Minibinder variants against a DUF2288 domain-containing protein

Target, a DUF2288 domain-containing protein from Spongiibacter: MTDPQESDELLTKLNRETAKIPWEELQRFYAQGAVLEVSPKLDLVAVAAGMANDDTQTISPLLTSGQLGRVDTESAQKWTQEQASLWAVVVAPWVLVQTHRDLD

Starting minibinder: PIFSDDMFYLIMTALGPELGLSREEVRQEYRRMMAEGGPPGAELAERLARRNRAQGGPAARRRRAQ

Computed backbone of the complex, before any changes:
Amino acid sequence: MTDPQESDELLTKLNRETAKIPWEELQRFYAQGAVLEVSPKLDLVAVAAGMANDDTQTISPLLTSGQLGRVDTESAQKWTQEQASLWAVVVAPWVLVQTHRDLD
Amino acid sequence: PIFSDDMFYLIMTALGPELGLSREEVRQEYRRMMAEGGPPGAELAERLARRNRAQGGPAARRRRAQ
Repeated sequence: MTDPQESDELLTKLNRETAKIPWEELQRFYAQGAVLEVSPKLDLVAVAAGMANDDTQTISPLLTSGQLGRVDTESAQKWTQEQASLWAVVVAPWVLVQTHRDLD
Repeated sequence: PIFSDDMFYLIMTALGPELGLSREEVRQEYRRMMAEGGPPGAELAERLARRNRAQGGPAARRRRAQ
């Protein structure tokens, strides 16, 4: 059973490693197929933690529903042209990105 | 039991037939991505942490607004 302090430390670490970053800096990772987009309805850090904890029961439905998925070509082209910045966090070998969180 | 690579395999098989790799091919891809210059994670994670500090500290901003 995981020590509660270790679980809180993971979330704190991921929060401190989450930041807004220009899409331009992520393009090489996108070309490698390493970038996943997270639905604005989800908590980016919570999804990252689920992946880092190997929580397949939580992650599998997100993939099936499309709430976690590939960045399609149209989005990548749009972000390139707009010089967009996205929220991003790394769970190696993946980079999770989110255009904005559903703050409403 | 499914050992290392479970999450990577899950994601690779779920994201579509264009990746239609066998389990062994997925394993080789995982090993390659993790070995070559490190995963995108190590350098990028440090860059993101630096940006997080510059943007006002922990992204825990308004975690629960409490």

All structures and outcomes here are computed predictions, and none has been measured in an experiment.

1. Q: With the starting minibinder as the template, what does R to T at position 63, in helix 3, do?
A: Predicted stability stays about the same. Neither arginine nor threonine keeps a lasting contact with the target, and the template is retained.

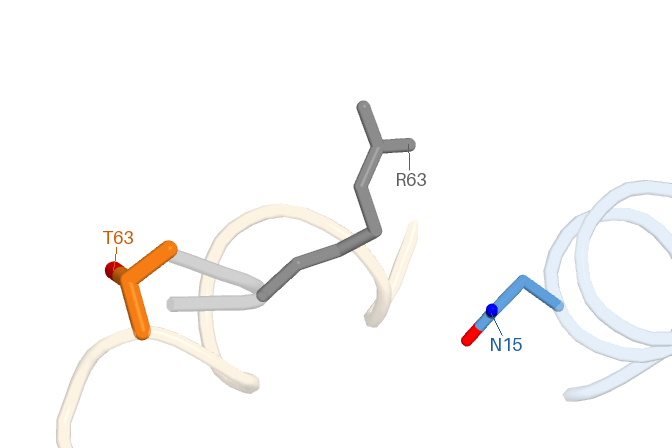
R to T at position 63 near target N15, with the old side chain gray, the new one orange and target residues blue. Here and below, any dashes link polar atoms that lie close in one sampled model; a bond that most other predictions lack is treated as absent in the text.

2. Q: What follows from P to S at position 1 and F to V at position 3, in the N-terminal loop?
A: The pair is predicted to stabilize the complex and is carried forward. Both positions, previously unengaged, form backbone hydrogen bonds with the backbone of target A92, and the valine nestles against target M51, V91 and W94. Anchoring the loop probably helps, though neither change can be credited alone.

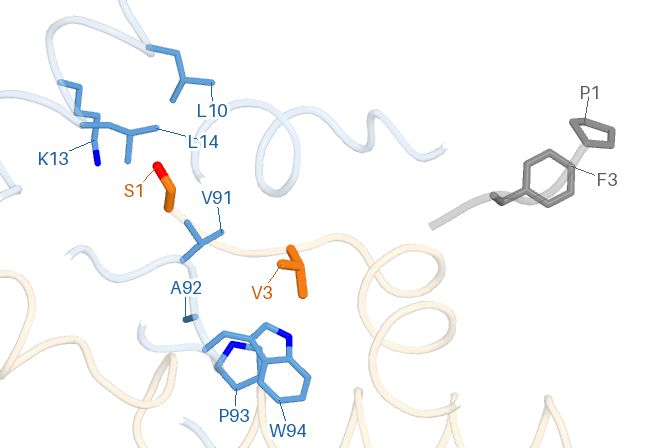
P to S at position 1 and F to V at position 3 near target V91, A92 and W94, with the old binder overlaid on the new pose.

3. Q: How does R to K at position 63, in helix 3, fare?
A: It is predicted to destabilize the complex and is dropped. Arginine only grazes target D104, and lysine has no steady partner. Elsewhere, binder L44 and L48 lose target L26 and V89 respectively, but the local contacts do not explain the result.

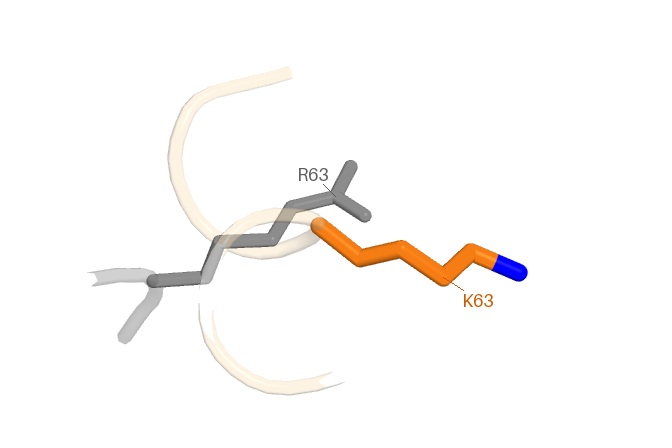
R to K at position 63, with the old binder overlaid on the new pose and no target residue close enough to draw.

4. Q: What about R to E at position 47, in helix 2, with R to A at position 61, in helix 3?
A: This candidate is predicted to stabilize the complex and becomes the template. Position 47 gives up a salt bridge with target E25 and just brushes target I21, while position 61 loses most of its contact with target W87. These losses leave the gain unexplained.

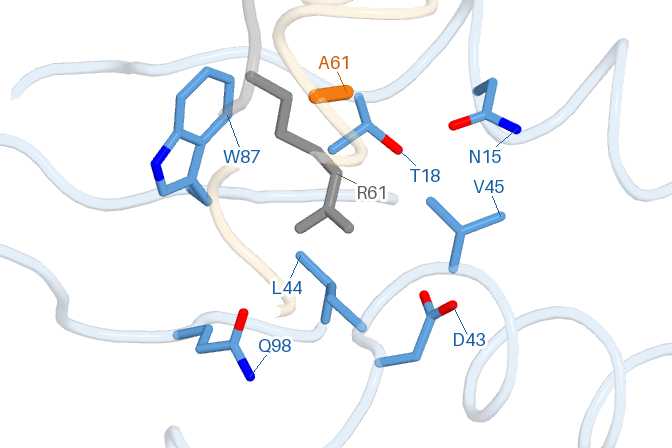
R to A at position 61, with target N15, T18 and W87.

5. Q: What happens with M to F at position 34 and R to K at position 51, both in helix 2?
A: Little changes in predicted stability, so the template stays. Phenylalanine keeps target A92 and adds P93, while lysine keeps target I21 and forms a salt bridge with E25. Binder E47 also comes near that glutamate, and their repulsion may offset the additions.

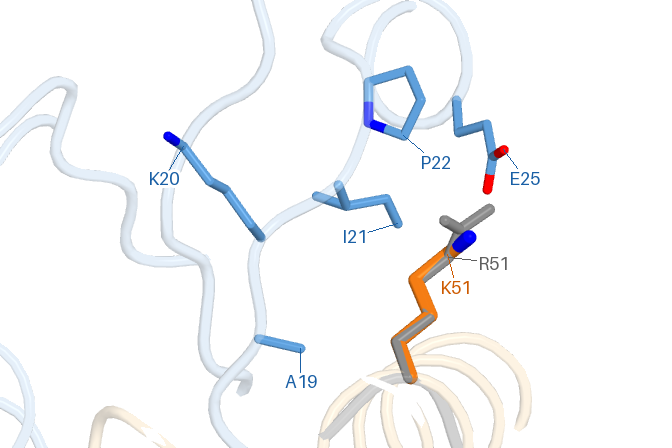
R to K at position 51, with target I21, P22 and E25.

6. Q: What comes of I to V at position 2, in the loop, with P to D at position 58, in helix 3?
A: The complex is predicted to be about as stable, and neither change is kept. Valine, like isoleucine, only skims target A52, V91 and A92. Aspartate loses the proline's contact with target N15, apparently at little cost.

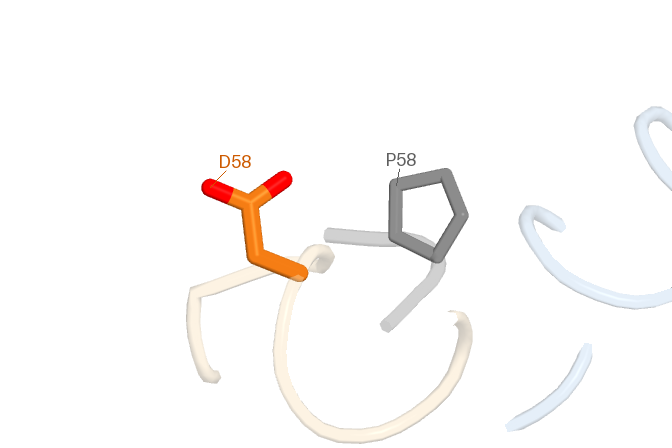
P to D at position 58, with the old binder overlaid on the new pose and no target residue within drawing range.

7. Q: What does G to L at position 37, in helix 2, do?
A: The change is predicted to stabilize the complex and joins the template. Glycine has no lasting contact, whereas leucine lies against target F29 and Q32, plausibly covering exposed aromatic surface with its nonpolar side chain. Binder L10 also gains target I59, and binder P40 gains target R28.

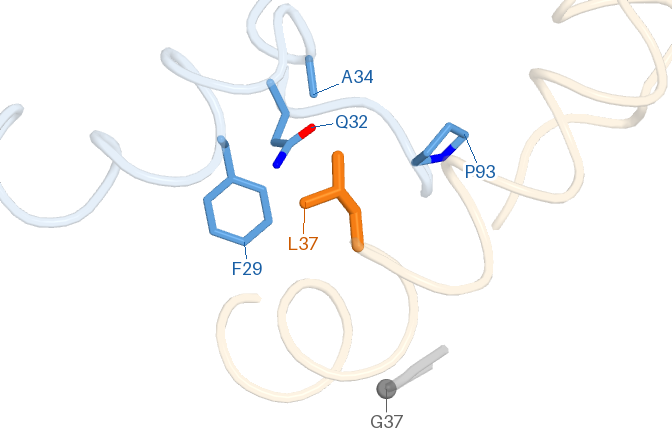
G to L at position 37 near target F29 and Q32, with the old binder overlaid on the new pose.

8. Q: How do V to Y at position 3, in the loop, and A to F at position 14, in helix 1, fare?
A: Together they are predicted to destabilize the complex and are set aside. Tyrosine loses the valine's nonpolar contacts, and positions 1 and 3 both lose their hydrogen bonds to target A92. Phenylalanine keeps target L63 and adds T64, so the loosened loop seems the likelier cause.

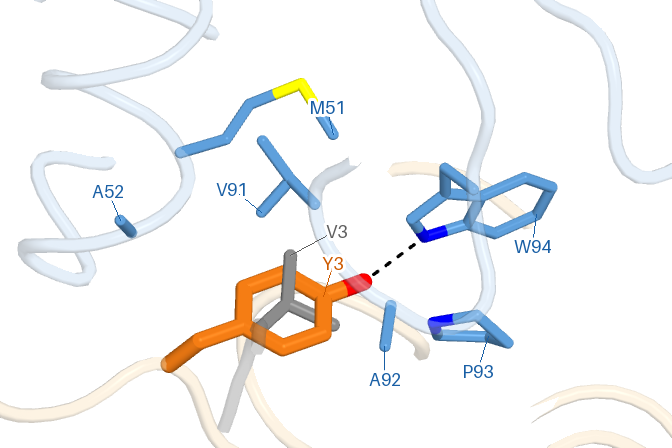
V to Y at position 3, with target M51, V91, A92 and W94.

9. Q: What about I to Y at position 11, in helix 1, with A to Q at position 59, in helix 3?
A: This candidate is predicted to destabilize the complex greatly, and the template stands. Isoleucine rests on target W94, while tyrosine also reaches M51, I59 and L63. However, binder M7, L10 and M12 lose target M51, I59 and W94 respectively, suggesting that the ring crowds its neighbours. Glutamine, like alanine, hardly reaches target N15.

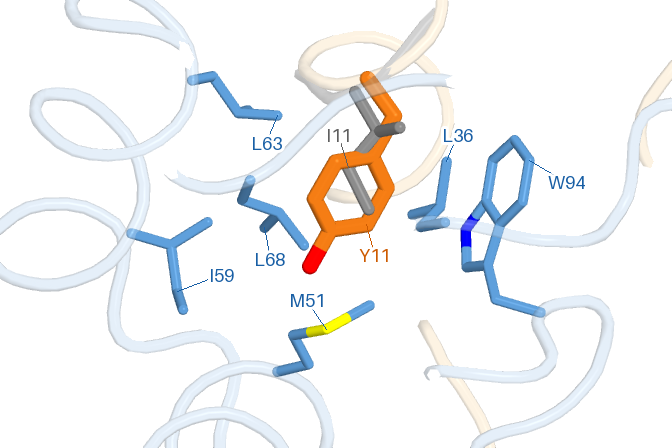
I to Y at position 11, with target M51, I59, L63 and W94.

10. Q: What follows from M to L at position 34 and L to V at position 48, both in helix 2?
A: The changes are predicted to destabilize the complex and are not kept. Position 34 still meets target A92 and P93. Position 48 keeps target A19 and I21 but trades A88 and V89 for the more polar E17 and T18, perhaps because valine is too short to span the nonpolar patch.

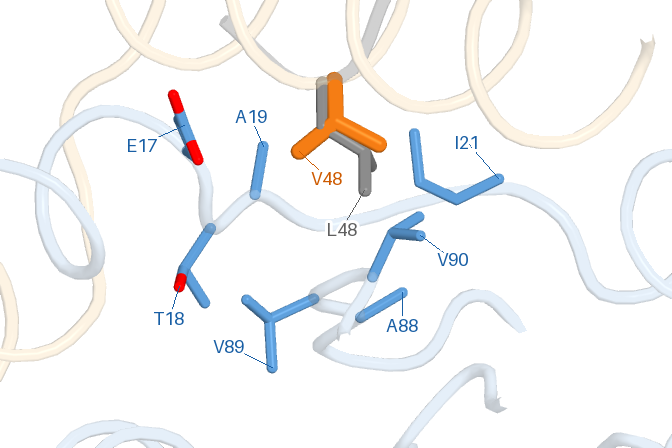
L to V at position 48, with target E17, T18, I21, A88 and V89.

11. Q: What happens with V to L at position 3, in the loop, and I to E at position 11, in helix 1?
A: The predicted effect is to destabilize the complex, so both are dropped. Leucine preserves the valine's contacts and adds target P93, although binder I2 loses target A92. Glutamate hydrogen-bonds to target W94 and meets L63, but placing a charge in these nonpolar surroundings may cost more than the bond returns.

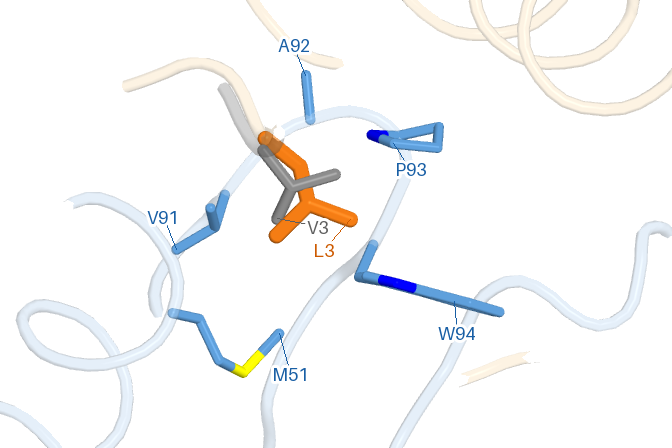
V to L at position 3, with target M51, V91, P93 and W94.

12. Q: What does A to S at position 59, in helix 3, do?
A: It leaves predicted stability essentially level, and the template remains. Both residues merely graze target N15, so the added hydroxyl seems to find no useful partner.

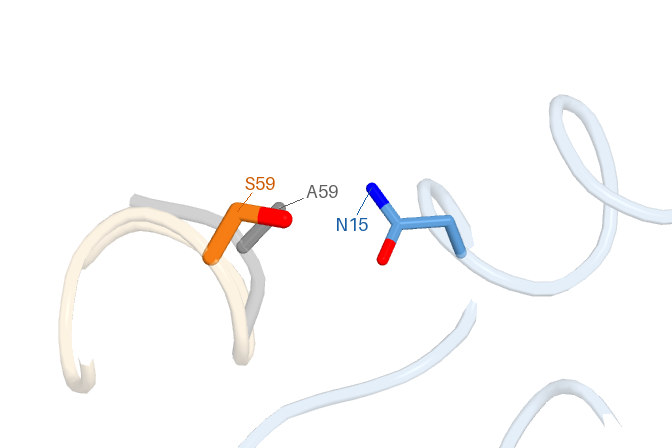
A to S at position 59, with target N15.

13. Q: How does P to D at position 58, in helix 3, fare on its own?
A: The change is predicted to be roughly neutral and is not adopted. In this template proline lies against target T18 and W87. Aspartate loses both while binder A60 picks up target N15, suggesting that the proline's contacts are dispensable.

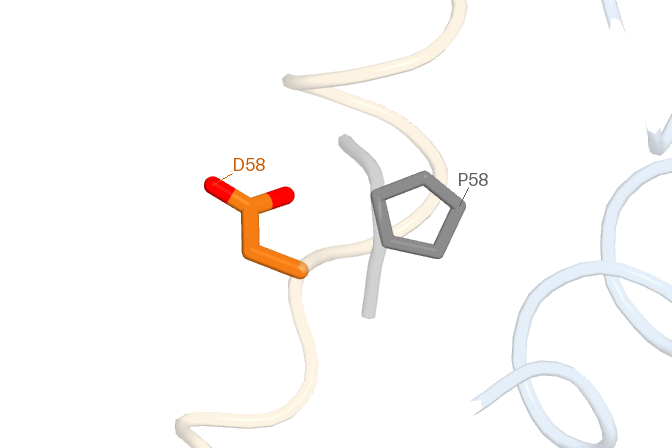
P to D at position 58, with the old binder overlaid on the new pose and no target residue near enough to show.

14. Q: What comes of L to V at position 15, in helix 1, with N to S at position 52, in helix 2?
A: Predicted stability hardly moves, and the template stays. Valine keeps target G69 but exchanges L63 and R70 for L36. Serine retains the hydrogen bond to the backbone of target T18 while losing N15 and R16. Gains elsewhere, including a salt bridge from binder R51 to target E25, may compensate.

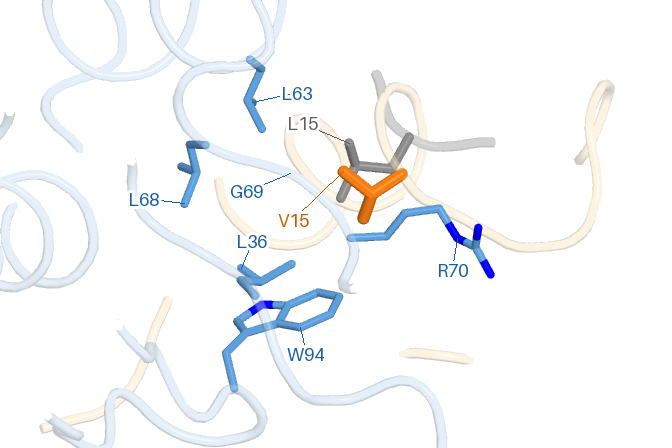
L to V at position 15, with target L36, L63, G69 and R70.

15. Q: What about E to P at position 36 and L to F at position 48, both in helix 2?
A: This pair is predicted to destabilize the complex and is discarded. Phenylalanine gains target V90 and V95 but loses A19. Proline meets target Q32 more fully than glutamate does, while binder L37 loses that contact. Either the ring's bulk or proline's tendency to bend helices could be responsible.

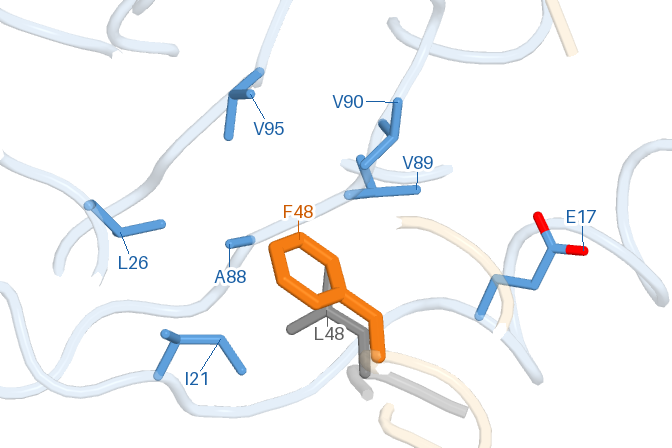
L to F at position 48, with target I21, A88, V89, V90 and V95.

16. Q: What follows from A to R at position 59, in helix 3?
A: No clear shift in stability is predicted, so alanine stays. A glancing contact with target N15 gives way to a backbone hydrogen bond with target R101, which appears to add little.

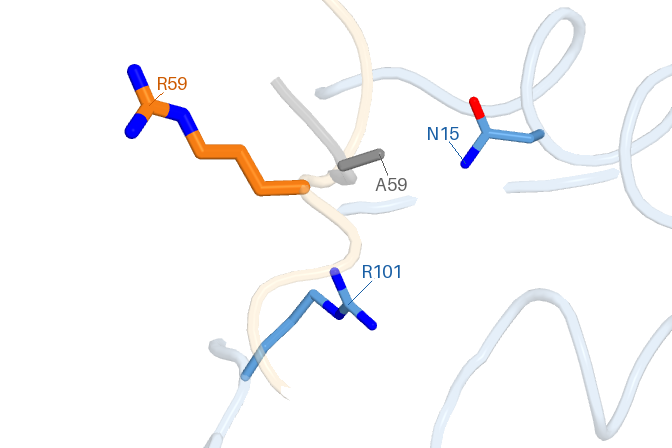
A to R at position 59, with target N15 and R101.

17. Q: What does I to V at position 2, in the loop, do alone?
A: The candidate roughly matches the template in predicted stability and does not replace it. Both side chains rest against target A92, so isoleucine's extra carbon seems unnecessary.

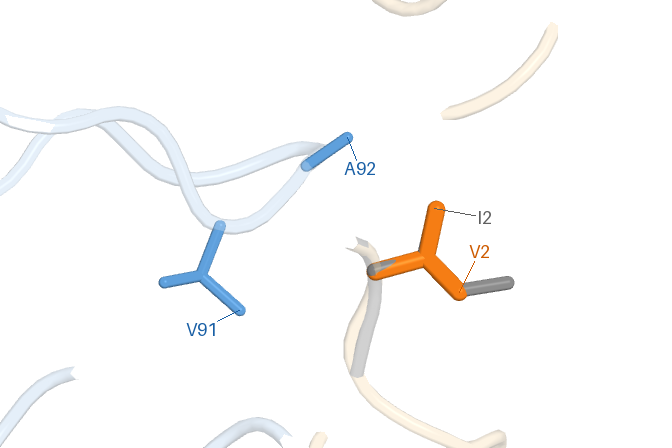
I to V at position 2, with target V91 and A92.

18. Q: How do I to F at position 2, in the loop, and L to W at position 48, in helix 2, fare?
A: They are predicted to destabilize the complex and are left out. Position 2 keeps target A92, while tryptophan loses target A19 and adds L26, V90 and V95. Binder L37 and P40 lose target Q32 and R28 respectively, hinting that the large ring displaces helix 2.

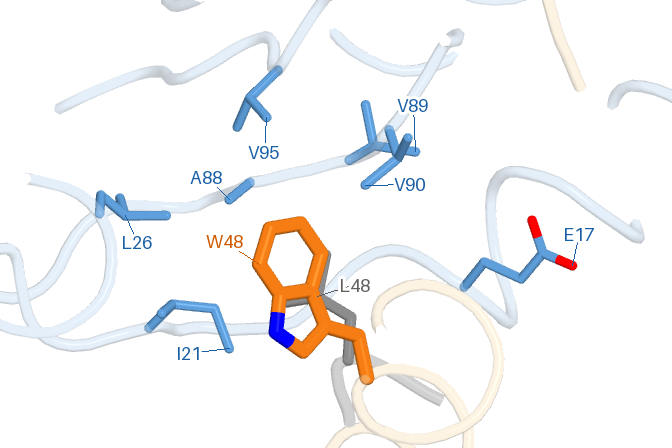
L to W at position 48, with target I21, L26, V90 and V95.

The best design is candidate 7, which carries S1, V3, L37, E47 and A61 and is predicted to form a far more stable complex than the starting minibinder.

Its sequence: SIVSDDMFYLIMTALGPELGLSREEVRQEYRRMMAELGPPGAELAEELARRNRAQGGPAAARRRAQ

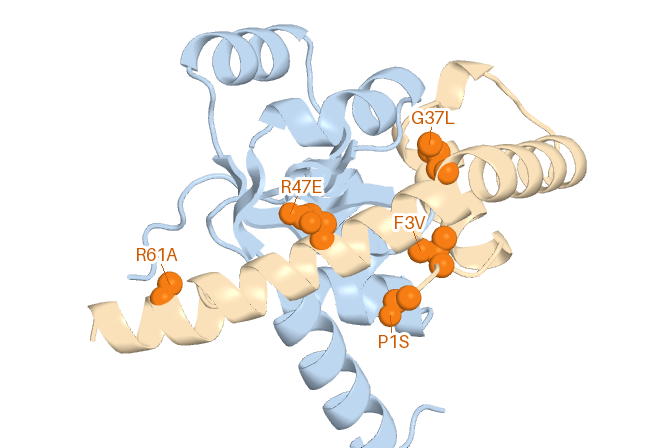
The whole final complex, with the target pale blue, the binder pale orange and side chains that differ from the start as orange spheres.

The predictions favor a binder whose N-terminal loop pairs with the backbone of target A92, with a compact nonpolar side chain such as valine at position 3 against target M51, V91 and W94. In helix 1, nonpolar binder residues M7, F8, L10, I11, M12 and L15 cover the surface around target I59, L63 and W94. In helix 2, the predictions favor leucine at position 37, against target F29 and Q32, and leucine at position 48, against target A19, I21, A88 and V89. Binder L44 lies between them, on target L26, F29, V90 and V95. Positions 58 and 59 in helix 3 tolerate the polar and charged residues tried.

The predictions argue against tyrosine at binder position 3, tyrosine or glutamate at 11, proline at 36, and valine or an aromatic ring at 48, although each comes paired with another change. Lysine at 63 is disfavored on its own, for no evident reason. Overall, side chains that fit without disturbing their neighbours appear to serve better than those that simply touch more of the target.